Designing a minibinder against an excisionase-family protein

The starting design is a 76-residue helical minibinder that rests its second and third helices against the target, an excisionase-family DNA binding domain-containing protein from Sphingomonadaceae.

Target sequence: MRKRQRKSSTVGNSDAAAIRPLCVTINEAADMLSLGRTSIYQLIAEGALVAIKIGTCTRVTTASLDQFTEQLASRQA

Starting design: SSIEKKIKKVEKILEKLEKLVEELEKNGNPKAEQYKNFLEFAKEEVKENPEEIDELYRALKEVKKTLKRLLKKEKS

Predicted structure:
Amino acid sequence: MRKRQRKSSTVGNSDAAAIRPLCVTINEAADMLSLGRTSIYQLIAEGALVAIKIGTCTRVTTASLDQFTEQLASRQA
Amino acid sequence: SSIEKKIKKVEKILEKLEKLVEELEKNGNPKAEQYKNFLEFAKEEVKENPEEIDELYRALKEVKKTLKRLLKKEKS
Repeated sequence: MRKRQRKSSTVGNSDAAAIRPLCVTINEAADMLSLGRTSIYQLIAEGALVAIKIGTCTRVTTASLDQFTEQLASRQA
Repeated sequence: SSIEKKIKKVEKILEKLEKLVEELEKNGNPKAEQYKNFLEFAKEEVKENPEEIDELYRALKEVKKTLKRLLKKEKS
């Protein structure tokens, strides 16, 4: 995918307001959390992250990633 | 092949985990449902993404430790 935008007339199509993917790969989830893939499977097992199947492909919902980090930030451990 | 041996290892641990989850469910622990759903997911993952099988197997071993710990706390 090219980095260049074909159009610049759309306000809010920048990074600050861009629509995020609805789901990401296991690898992408691991990268986003700075964890290993084994940890992502553990979090799925614990119900902290939500995995879905799209065909044979496994994806983690970004809604669950957001909820997980939000809950961790609020715990004050 | 090597992958076939890994699949059999995962299937074997899944059988053990199913028994542990059944015990947790009988104890009324609300976490039993989430682990049951994960075991169904893991069965499909072994079939569909065998290239991730080492990571999955390591996660399943950690899940086994967690389930045994939860069951030990329920035995009091």

Binder helix 2 lays F38 against target I44 and A45, while its F41 and E45 reach target Y41, K53 and T58. Helix 3 also leans on target Y41 and extends to R37, T38 and Q42. Every structure and outcome here is a computed prediction, with nothing measured in a laboratory. Each trial makes swaps in the baseline, the best design so far.

Problem 1. Binder F38 rests on target I44 and A45, and binder E45 hydrogen-bonds to target Y41 and T58 and forms a salt bridge with K53. Is the variant with F38I and E45R predicted to outperform the baseline at binding?

Solution. No, it is predicted to underperform badly, and the baseline stays. The variant cannot be placed reliably on the target. Arginine may be repelled by target K53, though the effects of the two swaps cannot be separated.

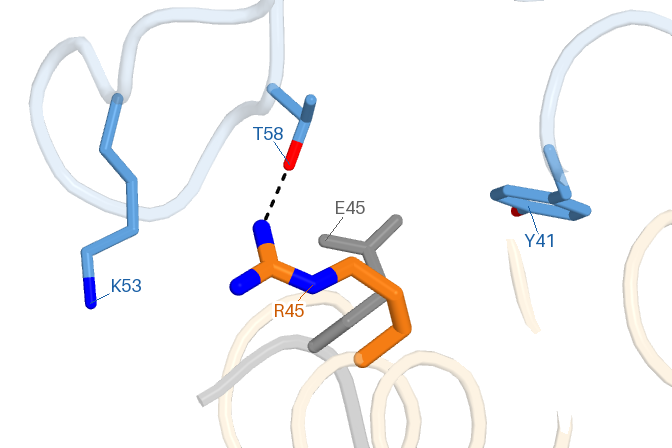
E45R beside target Y41, K53 and T58, with the old side chain gray, the new one orange and target residues blue. Dashes in these pictures mark polar contacts in a single prediction; the text follows the consensus of the predictions, so the two can differ.

Problem 2. Binder E45 and E48 both pair with target K53, and E48 also touches target T56. In the computational model, do E45A and E48A tighten or loosen the complex?

Solution. They loosen the modelled complex and are dropped. The alanines only graze target Y41 and T56. Binder E44 picks up a salt bridge to target K53, but this apparently cannot replace the lost packing and polar bonds.

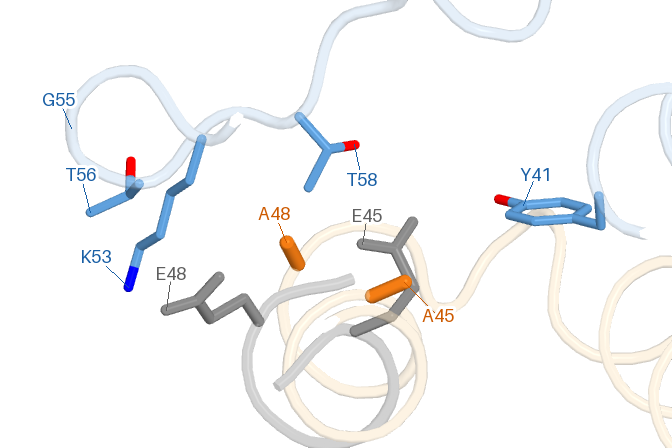
E45A and E48A with target Y41, K53, T56 and T58.

Problem 3. Binder E44 just brushes target K53, while binder E45 engages target Y41, K53 and T58. Evaluate E44N with E45Y: better predicted binder, worse, or equivalent?

Solution. Equivalent, so the baseline stands. Binder N44 makes no lasting contact, while binder Y45 lies against target I26, Y41 and T58 and keeps a hydrogen bond to Y41. The ring's packing may offset the missing salt bridge.

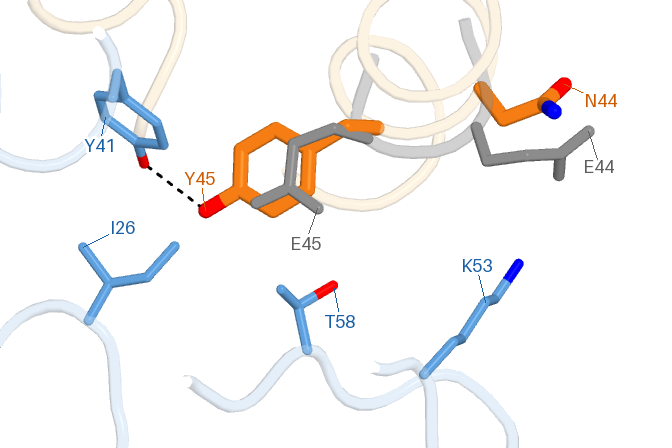
E45Y and E44N with target I26, Y41, K53 and T58.

Problem 4. Binder Q34 hydrogen-bonds to the backbone of target E46, and binder A59 sits against target Y41. Is Q34S with A59L predicted to be deleterious to binding?

Solution. Yes, severely deleterious in the prediction, and the pair is discarded. No dependable bound arrangement emerges. Serine may be too short to reach the backbone, or leucine too large for the space beside target Y41.

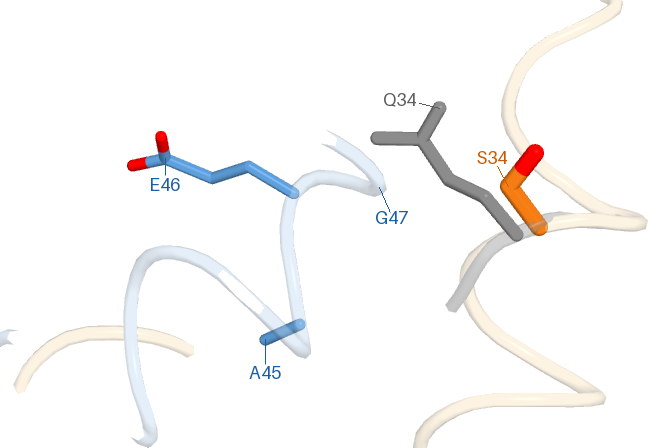
Q34S laid onto the earlier design's pose, near target A45, E46 and G47.

Problem 5. Binder N49, in the loop between helices 2 and 3, hydrogen-bonds to target T56 and T58. Binder E55 pairs with target R37 and touches Y41. Is the variant with N49T and E55W expected to outperform the baseline?

Solution. No, they are expected to perform alike, and neither swap is kept. Threonine loses the loop's hydrogen bonds. Tryptophan gives up the salt bridge but covers target R37 and Y41, and its backbone bonds to target T38, so gains and losses may cancel.

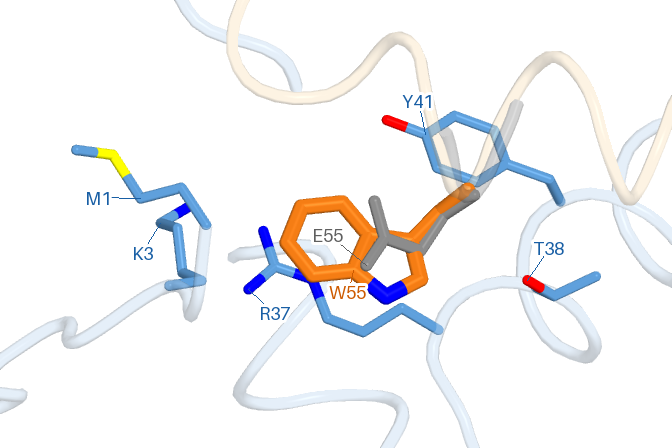
E55W with target R37, T38 and Y41.

Problem 6. Binder F38 covers target I44 and A45, and binder R58 hydrogen-bonds to target T38. Do F38M and R58F tighten or loosen the modelled complex?

Solution. They loosen it greatly, and the baseline holds. With no trustworthy placement, there are no new contacts to read. Flexible methionine may fit the nonpolar patch less well than a ring, and phenylalanine cannot supply arginine's hydrogen bond.

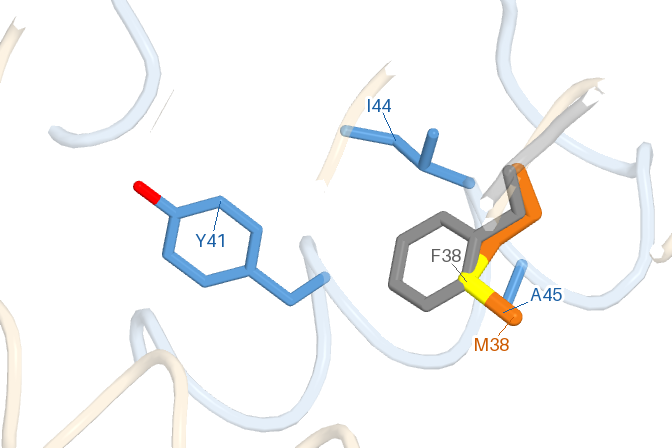
F38M laid onto the earlier design's pose, near target Y41, I44 and A45.

Problem 7. Binder Q34 meets target E46, and binder E62 lies against target Q42. Evaluate Q34R with E62T: better predicted binder, worse, or equivalent?

Solution. Equivalent, and the baseline is unchanged. Arginine preserves the bond to the target E46 backbone and reaches G47, while threonine hydrogen-bonds to target Q42. Binder Y35 loses touch with target A45, perhaps offsetting these additions.

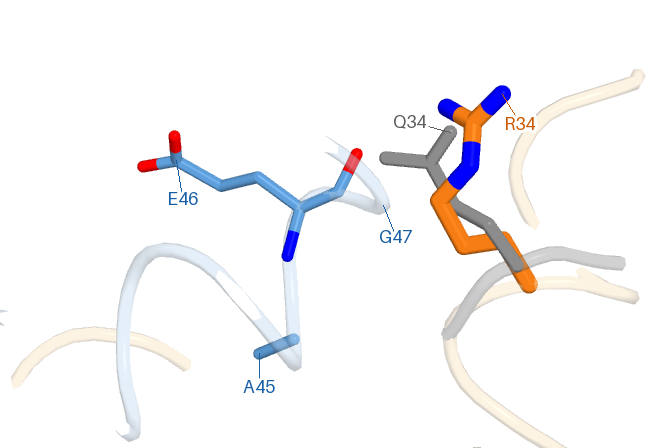
Q34R with target A45, E46 and G47.

Problem 8. Binder Y35 rests on target A45, and binder R58 bonds to target T38. Is Y35W with R58H predicted to be deleterious to binding?

Solution. No, the pair is predicted to be neutral and is not carried forward. Tryptophan spans target A45 and E46, while histidine hardly reaches T38. This suggests that the hydrogen bond from binder R58 is dispensable.

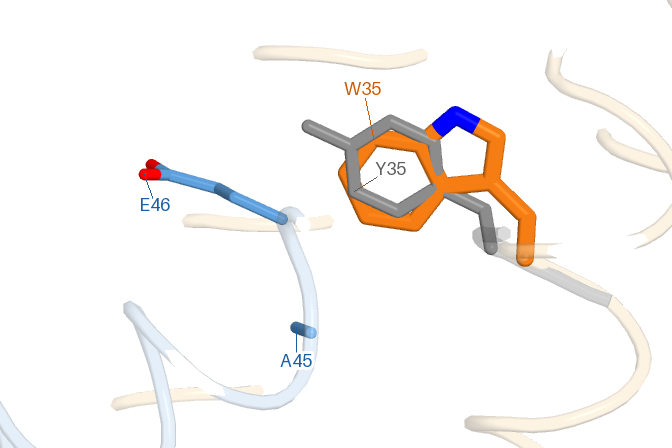
Y35W with target A45 and E46.

Problem 9. Binder F38 contacts target I44 and A45, and binder E45 makes polar bonds to target Y41, K53 and T58. Is the variant with F38Y and E45L predicted to outperform the baseline?

Solution. No, it underperforms in the prediction and is set aside. Tyrosine retains the ring's packing and bonds to the backbone of target Y41. Leucine touches only target Y41, and binder N49 loses its bond to target T58. The thinner network around target K53 and T58 is the likelier cause.

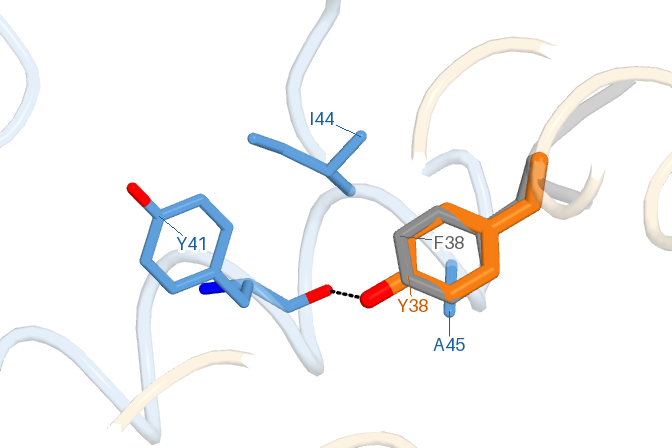
F38Y with target Y41, I44 and A45.

Problem 10. Binder E48 forms a salt bridge with target K53. Binder E52 forms one with target R37 and touches Y41. In the model, do E48V and E52M tighten or loosen the complex?

Solution. They tighten the modelled complex, and both enter the baseline. Although both salt bridges go, valine still touches target T56, and methionine nestles among target I26, R37 and Y41. Burying this largely nonpolar surface plausibly drives the gain, though neither swap is tested alone.

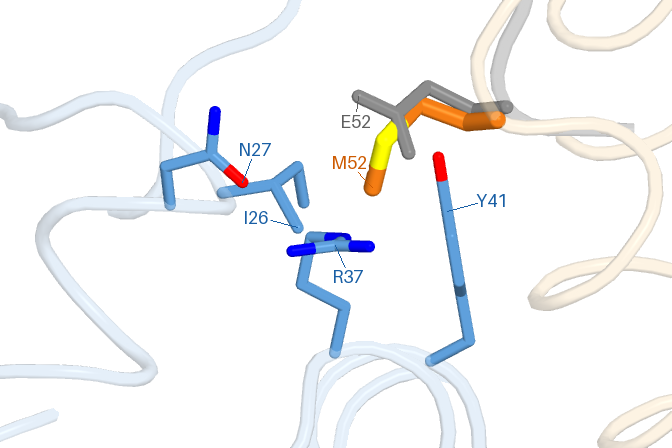
E52M with target I26, N27, R37 and Y41.

Problem 11. Binder E55 contacts target R37, T38 and Y41, and binder L56 leans on target Y41. Evaluate E55G with L56Y: better predicted binder, worse, or equivalent?

Solution. A far worse predicted binder, with no credible docked position, so the baseline remains. Glycine removes side-chain contacts and may destabilize helix 3, while tyrosine may crowd target Y41.

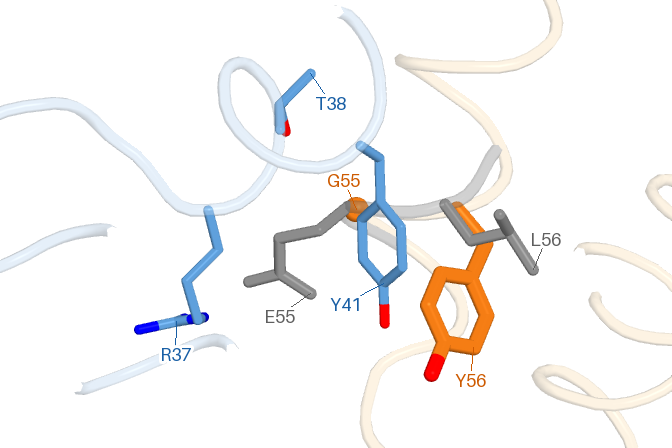
E55G and L56Y laid onto the earlier design's pose, near target R37, T38 and Y41.

Problem 12. Binder F41 fits among target Y41, I44, A51, K53 and T58, and binder E55 pairs with target R37. Is F41M with E55K predicted to be deleterious to binding?

Solution. Yes, it is deleterious in the model and is dropped. Methionine reaches only target Y41 and T58, lysine brings positive charge near target R37, and binder E45 loses its salt bridge. Sparser packing and repulsion probably both contribute.

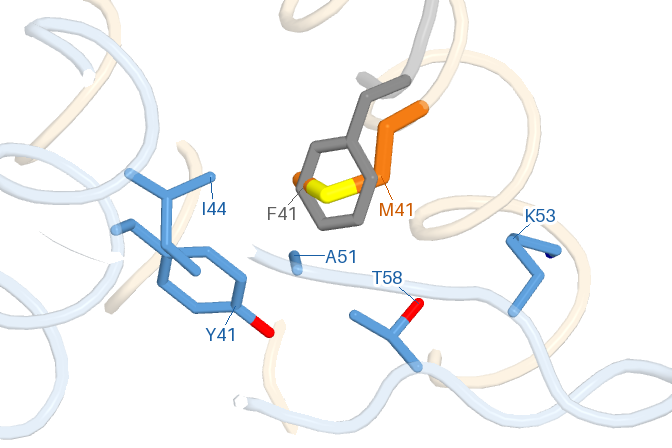
F41M with target Y41, I44, A51, K53 and T58.

Problem 13. Binder Q34 bonds to the backbone of target A45 and E46, and binder V48 touches target T56. Is the variant with Q34L and V48I expected to outperform the baseline?

Solution. No, they perform alike in the model, so the baseline stays. Isoleucine keeps the contact with target T56, while leucine merely skims target A45, E46 and G47. The glutamine's hydrogen bonds therefore seem to add little.

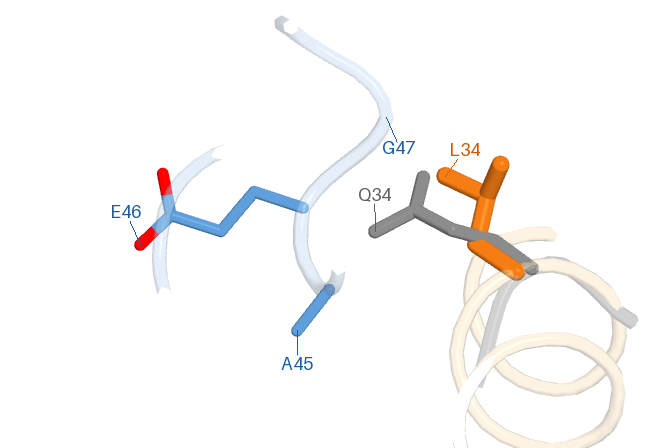
Q34L with target A45, E46 and G47.

Problem 14. Binder E55 pairs with target R37 and bonds to target T38 through its own backbone. Binder E62 touches target Q42. Do E55D and E62F tighten or loosen the modelled complex?

Solution. They tighten it, and both join the baseline. The shorter aspartate keeps the salt bridge and now rests against target T38 as well as hydrogen-bonding to it. Phenylalanine lies on target Q42. A snugger polar fit, a broader packing surface or both could explain the gain.

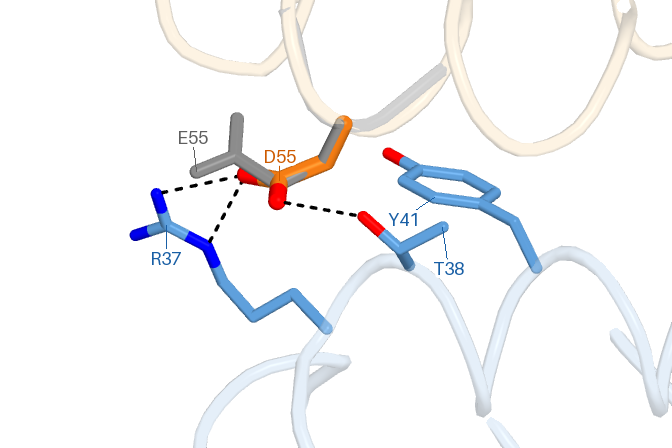
E55D with target R37, T38 and Y41.

Problem 15. Binder F41 contacts target Y41, A51, K53 and T58, and binder D55 pairs with target R37. Evaluate F41Y with D55N: better predicted binder, worse, or equivalent?

Solution. A far worse predicted binder, and neither swap is kept. Both new side chains retain their packing partners, but the salt bridge disappears, as do hydrogen bonds from binder N49 and R58 to target T58 and T38, respectively. These changes do not fully explain so large a drop. Burying tyrosine's hydroxyl may add a cost.

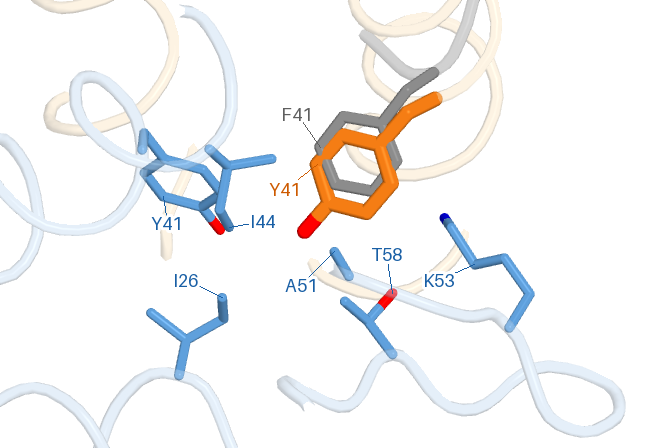
F41Y with target I26, Y41, I44, A51, K53 and T58.

Problem 16. Binder L56 and A59 both press against target Y41. Is L56K with A59Y predicted to be deleterious to binding?

Solution. Yes, it is predicted to be strongly deleterious, and the baseline holds. The model finds no convincing way to seat the variant. A buried charge and a bulky ring probably suit this close nonpolar contact poorly.

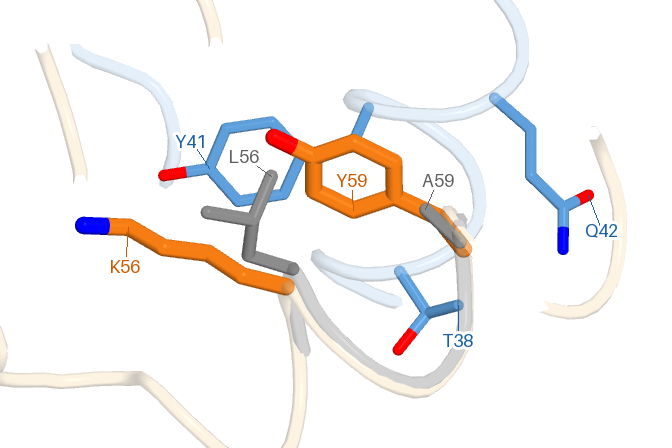
A59Y and L56K laid onto the earlier design's pose, near target T38, Y41 and Q42.

Problem 17. Binder K9, on helix 1, has no persistent target contact, and binder V48 touches target T56. Is the variant with K9R and V48D predicted to outperform the baseline?

Solution. Yes, it outperforms in the prediction and becomes the baseline. Aspartate restores a salt bridge to target K53 while still touching T56, and binder N49 regains its bond to the target T56 backbone. Binder R9 stays out of the interface, making V48D the likelier contributor.

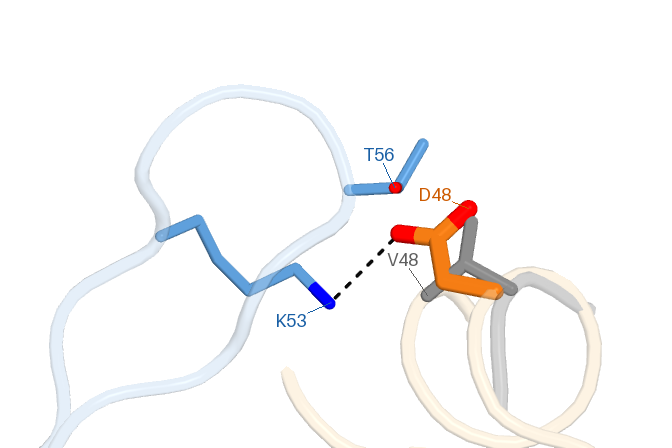
V48D with target K53 and T56.

Problem 18. Binder F38 covers target I44 and A45, and binder D55 engages target R37, T38 and Y41. In the model, do F38I and D55F tighten or loosen the complex?

Solution. They loosen the modelled complex and are discarded. Isoleucine keeps the same partners, though nearby binder Q34 and Y35 lose packing. Phenylalanine touches target R37 and Y41 without aspartate's salt bridge or hydrogen bond. Either set of losses could be responsible.

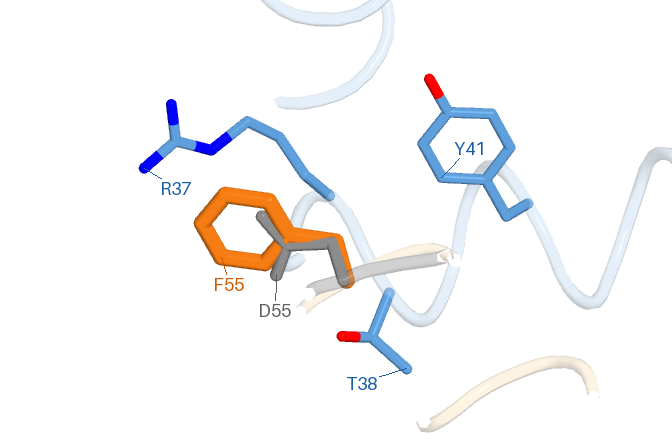
D55F with target R37, T38 and Y41.

The best design overall comes from trial 17. It carries K9R, E48D, E52M, E55D and E62F relative to the start and is predicted to bind far better.

Final design: SSIEKKIKRVEKILEKLEKLVEELEKNGNPKAEQYKNFLEFAKEEVKDNPEMIDDLYRALKFVKKTLKRLLKKEKS

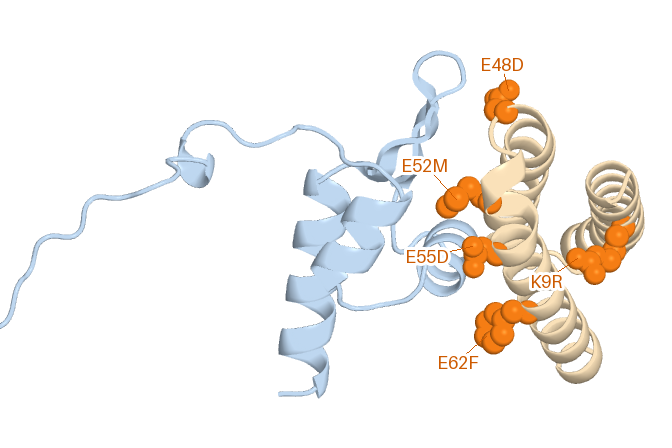
The whole final complex, with the target pale blue, the binder pale orange and side chains that differ from the start as orange spheres.

The predictions favor a binder that surrounds target Y41 with nonpolar side chains: phenylalanine at binder position 41, methionine at 52, leucine at 56 and a small alanine at 59. Binder F38 covers target I44 and A45, and binder F62 suits target Q42. Around this core they favor acids, with binder E45 and D48 facing target K53 and binder D55 facing target R37, while binder N49 bonds to target T56 and T58. Tyrosine also appears tolerated at binder position 45, and positions 34, 35 and 58 accept some variety.

Because the swaps come in pairs, the cautions are inferences. The predictions disfavor positive charge at binder positions 45 and 55, alanine or leucine at 45, glycine at 55, bulk at 59, a charge or ring at 56, and replacing either binder F38 or F41.